Student: A tryptophan sits in a loop of this binding site, close to a phenylalanine and a glutamate. It belongs to the target, the [ribosomal protein bS18]-alanine N-acetyltransferase from Bacillota.

The target sequence is: MRAVPLQERHLDEAARLETLCFSRPWSRQALAEELENPTAVFMAAEDDTGELLGYAGMHVVCGEGYIDNVAVFPQARRRGVGRLLVQSLVQWIREHEGVFLTLEVRPSNEPAISLYGSLGFEEVGRRPRFYECPTEDALLMTLYLA

The starting design, a 77-residue minibinder, is: SVEEQYAYAKEELERLVEKAESGDANPRDYRQLRRLRDIVARVSKRFGLPTDESDQLIERAEKIFKARGNFTPDPLQ

Modelled complex:
């Protein structure tokens, strides 16, 4: 299992993963556009045969990093895929003079919060009624790098 | 360079503002729109960069959020 930059060969399966994970999935075309976005850093997790297990992405501007999504196929969950993906984003931003890396997460998503905490992310605030279906605050978690 | 990254951030902010105003934005577009608004505001102030275009884009973004709210899907599922 390894993390590599998200590439054209991943897009069909990444788009399928979007439909499994999100109520309003990004299209294949929207994902393809992110490959050309110079502020975007998207990573794919592959098994030993090159099959897509999950992907994650962030946008970085002047050392300020913002995680967009971390998505893992259901059959690949609980195998450390999410950790591998987030670690690859953290490694990237550390190597590129990162100032911080931040995200929003549902307070009810205990597995994600635990993962981010284990990587050094700290709770720094909340955004009221940020999520829908159901309505929930967003918990803001930040990894300070400088 | 900071100027190049700022220019890209402004372009992306403009794209997302237009997408949201046309009714084509999804919840993740709105999350990115909020982030870019905050980034553009912070970076322009921190580095003393031109704010003519960015202030107008920020105002348009704030108008969108006043009308829509703050909901997005989770990144981990």
């Amino acid at each position: 299992m390894r993390a590599v930059p998200l590439q054209e060969r991943h897009l069909d399966e990444a788009a399928r993963l979007e439909t499994l994970c999100f109520s309003r999935p990004w299209s294949r075309q929207a994902l393809a556009e992110e490959l050309e976005n110079p502020t975007a850093v998207f990573m794919a997790a592959e098994d030993d045969t090159g099959e897509l297990l999950g992907y994650a992405g962030m946008h970085v501007v002047c050392g300020e990093g913002y995680i967009d999504n971390v998505a893992v196929f259901p059959q690949a969950r609980r195998r450390g895929v999410g950790r591998l993906l987030v670690q690859s984003l953290v490694q990237w931003i550390r190597e590129h003079e990162g100032v911080f890396l931040t995200l929003e997460v549902r307070p009810s998503n205990e597995p994600a919060i635990s993962l981010y905490g284990s990587l050094g992310f700290e709770e720094v605030g909340r955004r009221p009624r940020f999520y829908e279906c159901p309505t929930e605050d967003a918990l803001l978690m930040t990894l300070y790098l400088a | 360079s900071v100027e190049e990254q700022y220019a890209y951030a402004k372009e992306e902010l403009e794209r997302l503002v237009e997408k949201a105003e046309s009714g084509d934005a999804n919840p993740r577009d709105y999350r990115q729109l909020r982030r870019l608004r905050d980034i553009v505001a912070r970076v322009s102030k921190r580095f003393g960069l031109p704010t003519d275009e960015s202030d107008q884009l920020i105002e348009r973004a704030e108008k969108i959020f006043k009308a829509r709210g703050n909901f997005t899907p989770d990144p981990l599922q």

Tutor: Every structure and binding outcome here comes from computation rather than measurement. Each round makes replacements in the binder and is compared with the running best.

Student: First comes R to L at position 15, in helix 1, where arginine only grazes target E34. What is the impact on binding strength?

Tutor: Predicted strength decreases, and no reliable pose emerges. Losing a positive charge near E34 may matter, though so faint a contact explains little.

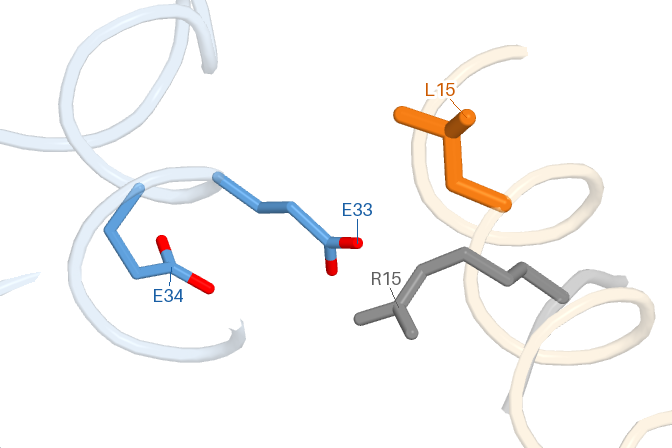
R to L at position 15 near target E33 and E34, with the old side chain gray, the new one orange and target residues blue. Here and below, any dashes link polar atoms that lie close in one sampled model; the text follows the consensus of the predictions, so the two can differ.

Student: Is P to Q at position 27 worth pursuing? This helix 2 proline rests against target R24.

Tutor: Not for binding, which is predicted to be about unchanged. Glutamine only brushes R24, while binder Y8 gains a hydrogen bond to target N37, perhaps compensating. Proline stays.

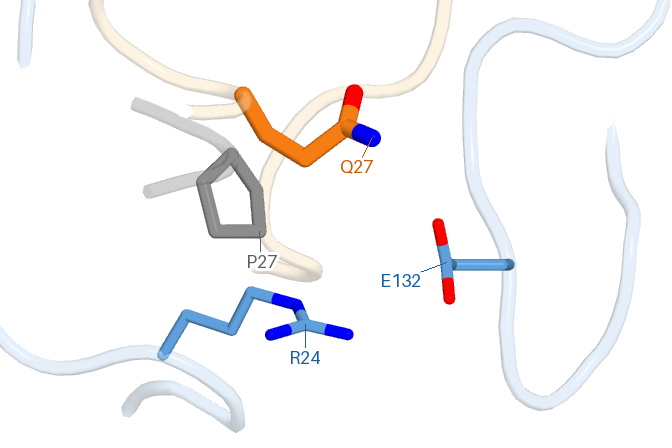
P to Q at position 27, with target R24 and E132.

Student: Next door, R28 forms a salt bridge with target E18 and lies against F22 and that tryptophan, W26. What's the verdict on R to G at position 28?

Tutor: Unfavourable, with weaker predicted binding. Glycine keeps just a trace of the W26 contact. It probably suffers from having neither a charge for E18 nor a side chain to cover the rings.

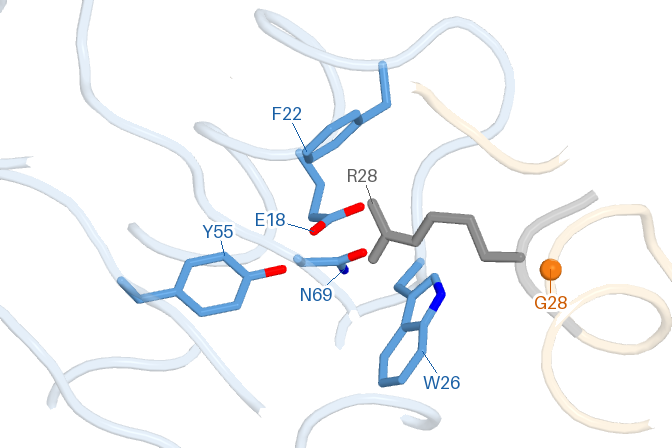
R to G at position 28, with target E18, F22 and W26.

Student: In helix 2, R35 touches target Y66, hydrogen-bonds to the I67 backbone and forms salt bridges with D68 and E104. Does R to F at position 35 make the association less stable?

Tutor: No, the modelled association becomes more stable, and this is the new running best. Phenylalanine lies against target H59, G65 and Y66. A ring may suit this partly aromatic surface well enough to outweigh the lost salt bridges.

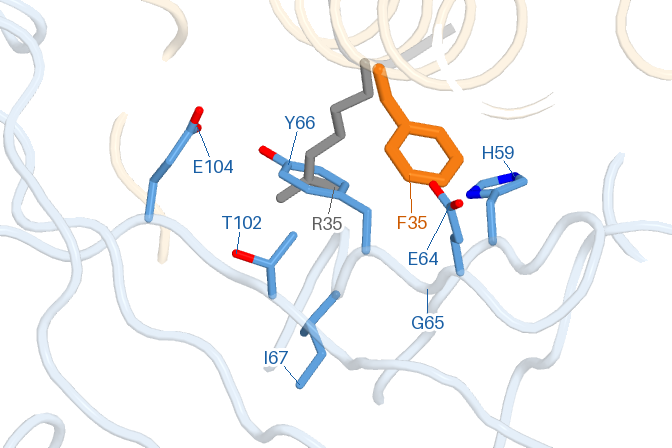
R to F at position 35, with target H59, G65, Y66 and E104.

Student: Further along, I39 contacts target V61 and E64, while R46 bonds to the C62 backbone and pairs with E64. Are I to F at position 39 and R to N at position 46 together harmful or helpful?

Tutor: Very harmful in the prediction, which yields no trustworthy pose. Crowding by the ring or loss of the salt bridge could be responsible.

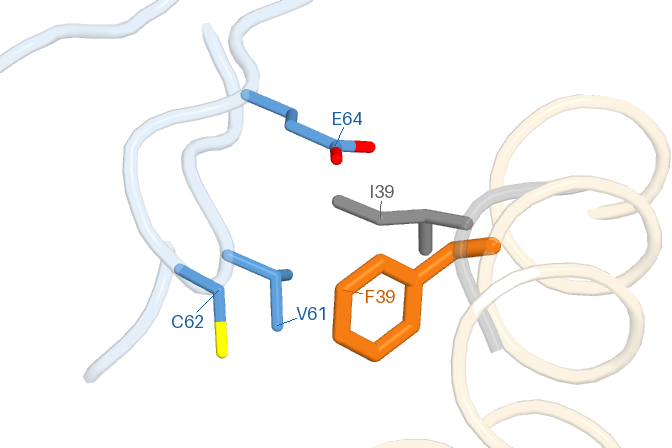
I to F at position 39, with target V61, C62 and E64.

Student: How would you describe R to E at position 28, where arginine pairs with target E18 and covers W26?

Tutor: Strongly negative, most likely. Glutamate still touches W26, but the salt bridge disappears, and its negative charge plausibly repels E18.

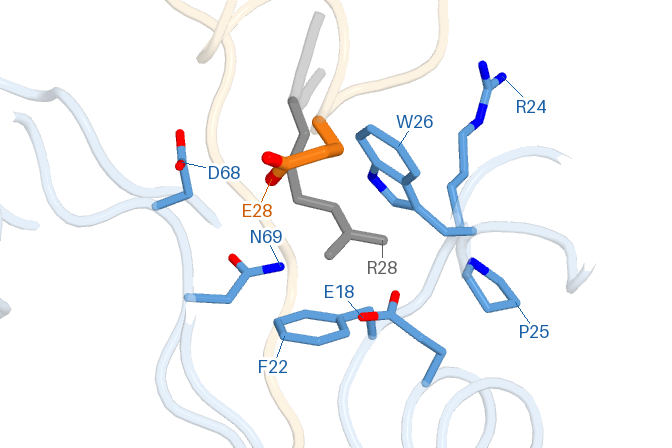
R to E at position 28, with target E18, F22 and W26.

Student: Binder R34, in helix 2, sits near the like charge of target R127. What does R to E at position 34 do to binding strength?

Tutor: Predicted strength increases, so it joins F35 in the running best. Glutamate forms a salt bridge with R127, presumably turning repulsion into attraction. Binder E12 also gains a hydrogen bond to target N37, and binder R31 a salt bridge with E104.

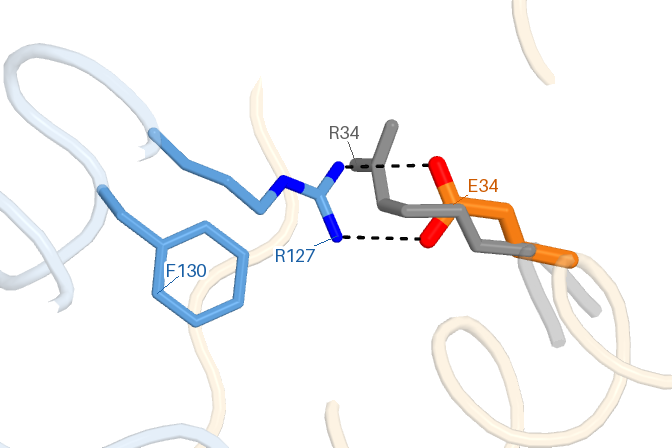
R to E at position 34, with target R127 and F130.

Student: R31 now hydrogen-bonds to target Y66 and pairs with E104, close to R127, while F35 contacts H59, G65 and Y66. Is R to K at position 31 with F to I at position 35 worth pursuing?

Tutor: No, it is predicted to bind worse. Lysine keeps the salt bridge and touches target F130 but loses the hydrogen bond, and isoleucine reaches only Y66. Either loss could account for it.

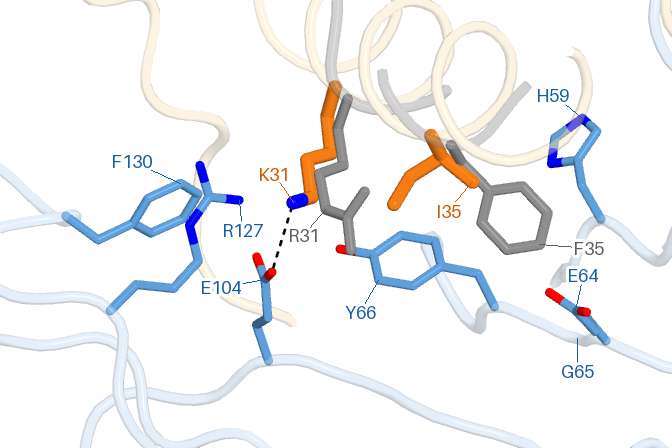
R to K at position 31 and F to I at position 35, with target H59, Y66 and E104.

Student: In the binder's tail, P75 touches target R106 and Y131. Q77 contacts C21, F22 and A71 and bonds backbone to backbone with V70. What's the verdict on P to G at position 75 plus Q to N at position 77?

Tutor: Neutral, with predicted binding about unchanged, so neither is kept. Glycine makes only glancing contacts, while residue 77 hydrogen-bonds with target V70, E104 and N109. The tail seems able to trade contacts.

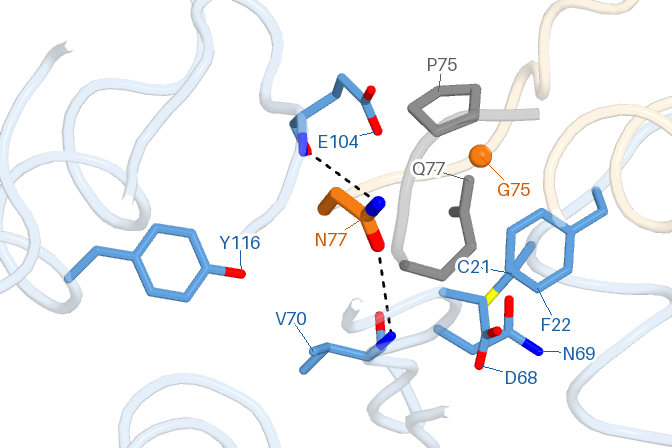
P to G at position 75 and Q to N at position 77, with target C21, V70 and E104 and the old binder overlaid on the new pose.

Student: Does Q to N at position 77 alone, shortening the side chain against target C21, F22 and A71, destabilize the association?

Tutor: No, computed stability is about the same. Asparagine retains C21 and the backbone bond to V70, so the other contacts look dispensable.

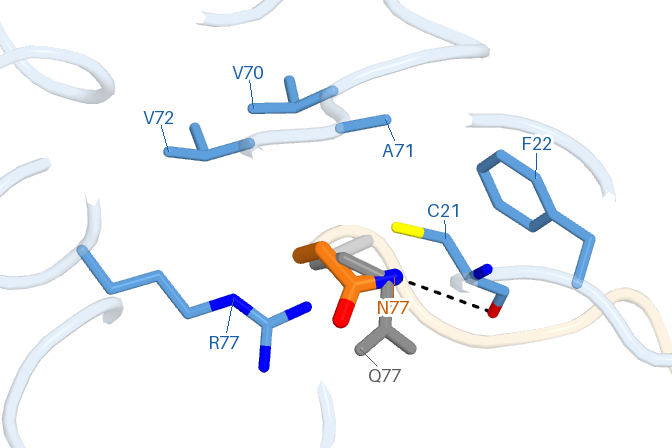
Q to N at position 77, with target C21, F22 and V70.

Student: Is Q to L at position 77, putting a nonpolar group by those same residues, harmful or helpful?

Tutor: Neither; it is predicted to be roughly neutral. Leucine rests on target V70 and keeps the backbone bond, which may explain why the side chain matters little. Glutamine stays.

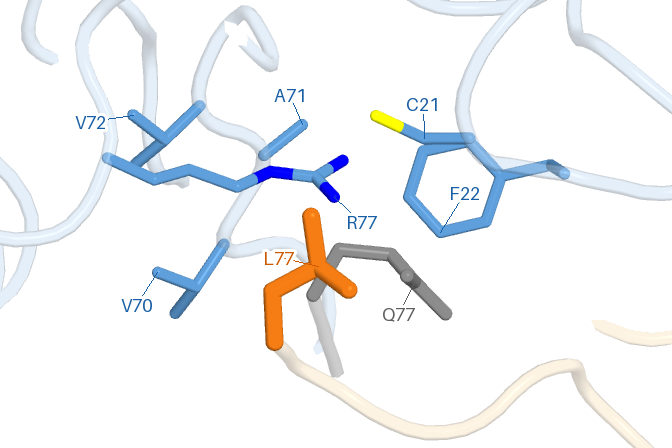
Q to L at position 77, with target F22, V70 and A71.

Student: How would you describe I to Y at position 39, where isoleucine meets target V61 and E64?

Tutor: Strongly negative, most likely. Tyrosine touches V61 and C62, but binder A9 and V43 lose their respective contacts with those residues. Considering the earlier phenylalanine too, the space seems too tight for a ring.

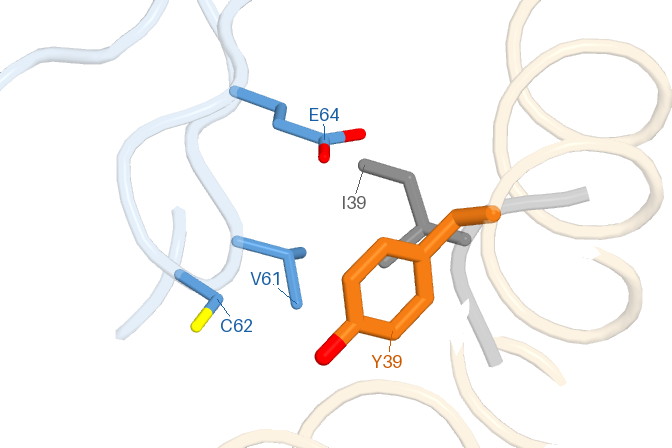
I to Y at position 39, with target V61, C62 and E64.

Student: In helix 1, Q5 touches target C62 and hydrogen-bonds to its backbone, and A9 sits against V61. How do Q to V at position 5 and A to V at position 9 affect binding strength?

Tutor: Predicted strength decreases sharply. V5 touches C62 without the hydrogen bond, and V9 hardly reaches V61. The missing bond or awkwardly branched side chains could be the cause.

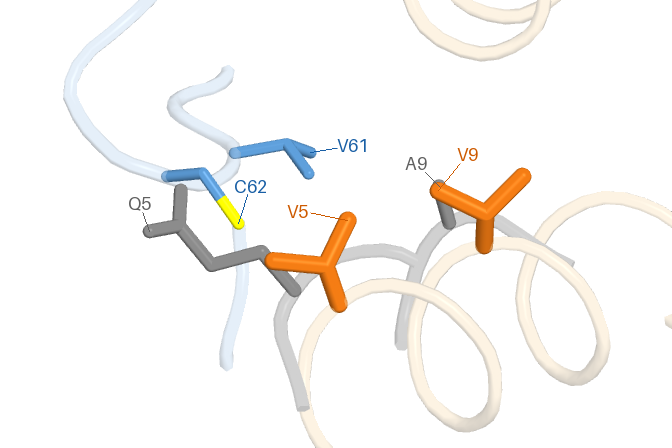
Q to V at position 5 and A to V at position 9, with target V61 and C62 and the old binder overlaid on the new pose.

Student: Besides contacting target E18, F22 and W26, R28 now bonds to the R24 backbone. Is R to Y at position 28 worth pursuing?

Tutor: No, it is predicted to bind far worse. Tyrosine keeps that bond and lies against R24 and W26, but like glycine and glutamate it offers E18 no positive charge, which is probably the shared problem.

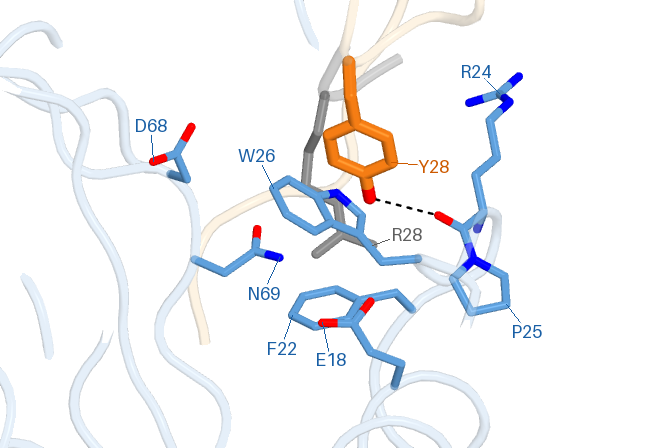
R to Y at position 28, with target E18, R24 and W26.

Student: Binder N26, in a loop, hydrogen-bonds to target W26, and Q32 in helix 2 touches and bonds to H59. What's the verdict on N to T at position 26 with Q to W at position 32?

Tutor: Favourable: predicted binding improves, and both enter the running best. Threonine keeps the bond and adds packing against target R24 and W26, while tryptophan spans H59, V61 and Y66. Binder D29 also bonds to W26. Broader coverage probably helps, though neither replacement can be credited alone.

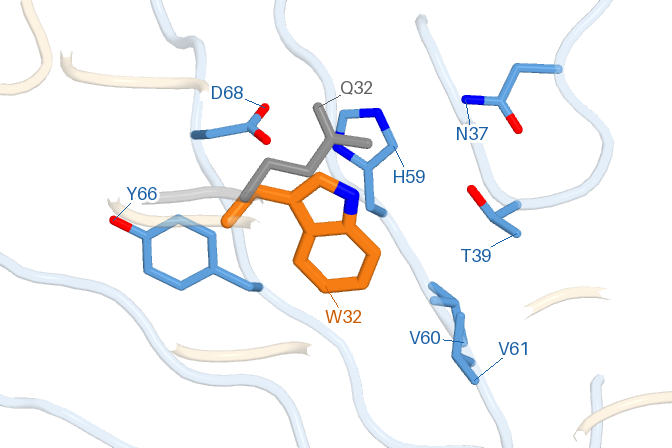
Q to W at position 32, with target H59, V61 and Y66.

Student: R28 still holds target E18, F22, W26 and the R24 backbone, while F71 in the tail only skims R24. Do R to K at position 28 and F to G at position 71 make the association less stable?

Tutor: Yes, much less stable in the model, and the pose shifts. Lysine keeps E18 and W26 but loses F22 and R24, and glycine makes no lasting contact. Charge alone may be insufficient at 28, or the tail may become too flexible.

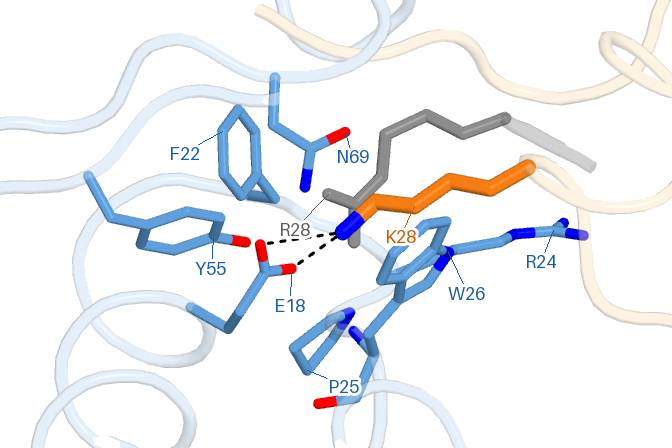
R to K at position 28, with target E18, F22 and W26.

Student: Is E to S at position 12 harmful or helpful? This helix 1 glutamate hydrogen-bonds to target N37.

Tutor: Very harmful, by prediction. Serine scarcely reaches N37, probably being too short. Binder D29 also loses target W26, and W32 loses V61.

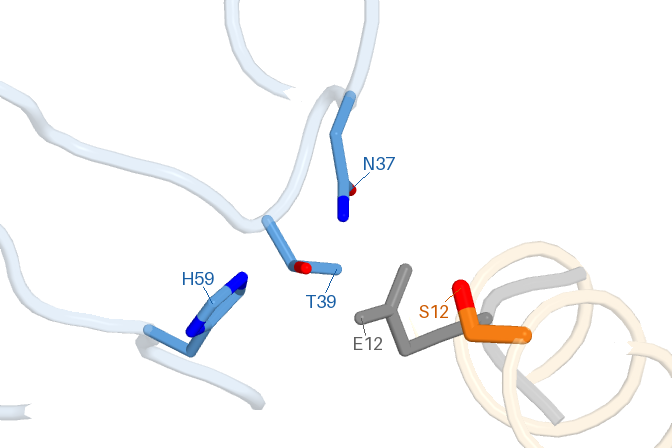
E to S at position 12, with target N37, T39 and H59.

Student: How would you describe L to W at position 76? That tail leucine nestles against target D68, N69 and V70.

Tutor: Strongly negative, most likely. Tryptophan finds no stable contact and the pose shifts, breaking the links from binder E12 to target N37 and binder R15 to target E34. The ring is probably too bulky for leucine's niche.

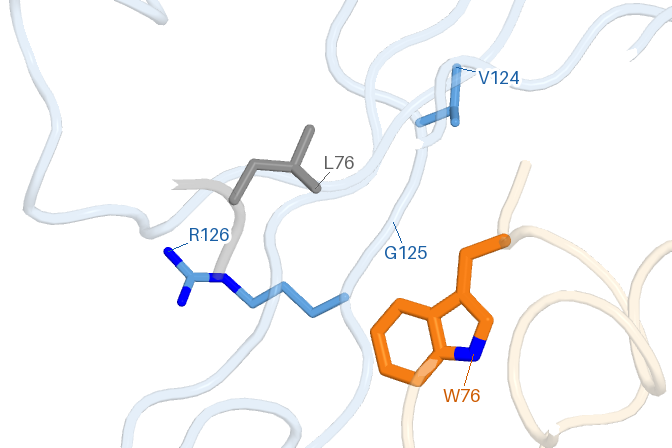
L to W at position 76, with target V124, G125 and R126 and the old binder overlaid on the new pose.

Student: Which design is best overall?

Tutor: The one carrying T26, W32, E34 and F35. It has a confidently modelled interface and is predicted to bind far better than the start.

Its sequence is: SVEEQYAYAKEELERLVEKAESGDATPRDYRWLEFLRDIVARVSKRFGLPTDESDQLIERAEKIFKARGNFTPDPLQ

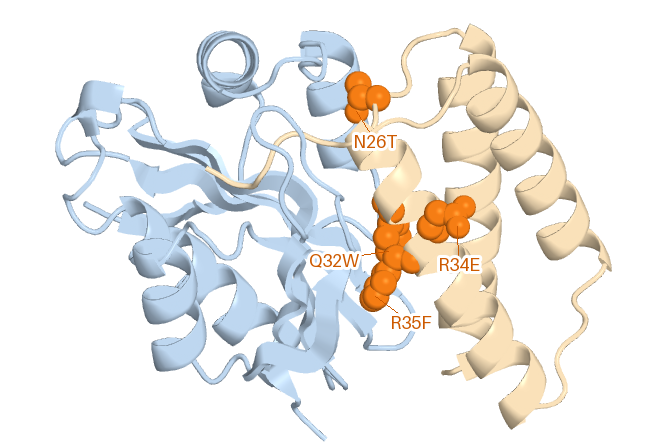
The whole final complex, with the target pale blue, the binder pale orange and side chains that differ from the start as orange spheres.

Student: So what does this target want from a binder?

Tutor: The predictions favor arginine at 28, pairing with target E18 and covering F22 and W26. They favor phenylalanine at 35 against target Y66, with tryptophan at 32 and threonine at 26 supported as a pair. Glutamate is preferred to arginine at 34, near target R127, although that salt bridge is absent from the final model.

They also favor keeping E12 for target N37, R15 for target E34, and compact nonpolar side chains at 39 and 76. Binder Q5 and R31 look worth retaining, on less direct evidence, while positions 27 and 77 tolerate the replacements tried. The things to avoid are losing the positive charge at 28, shortening the side chain at 12, and placing large rings at 39 or 76.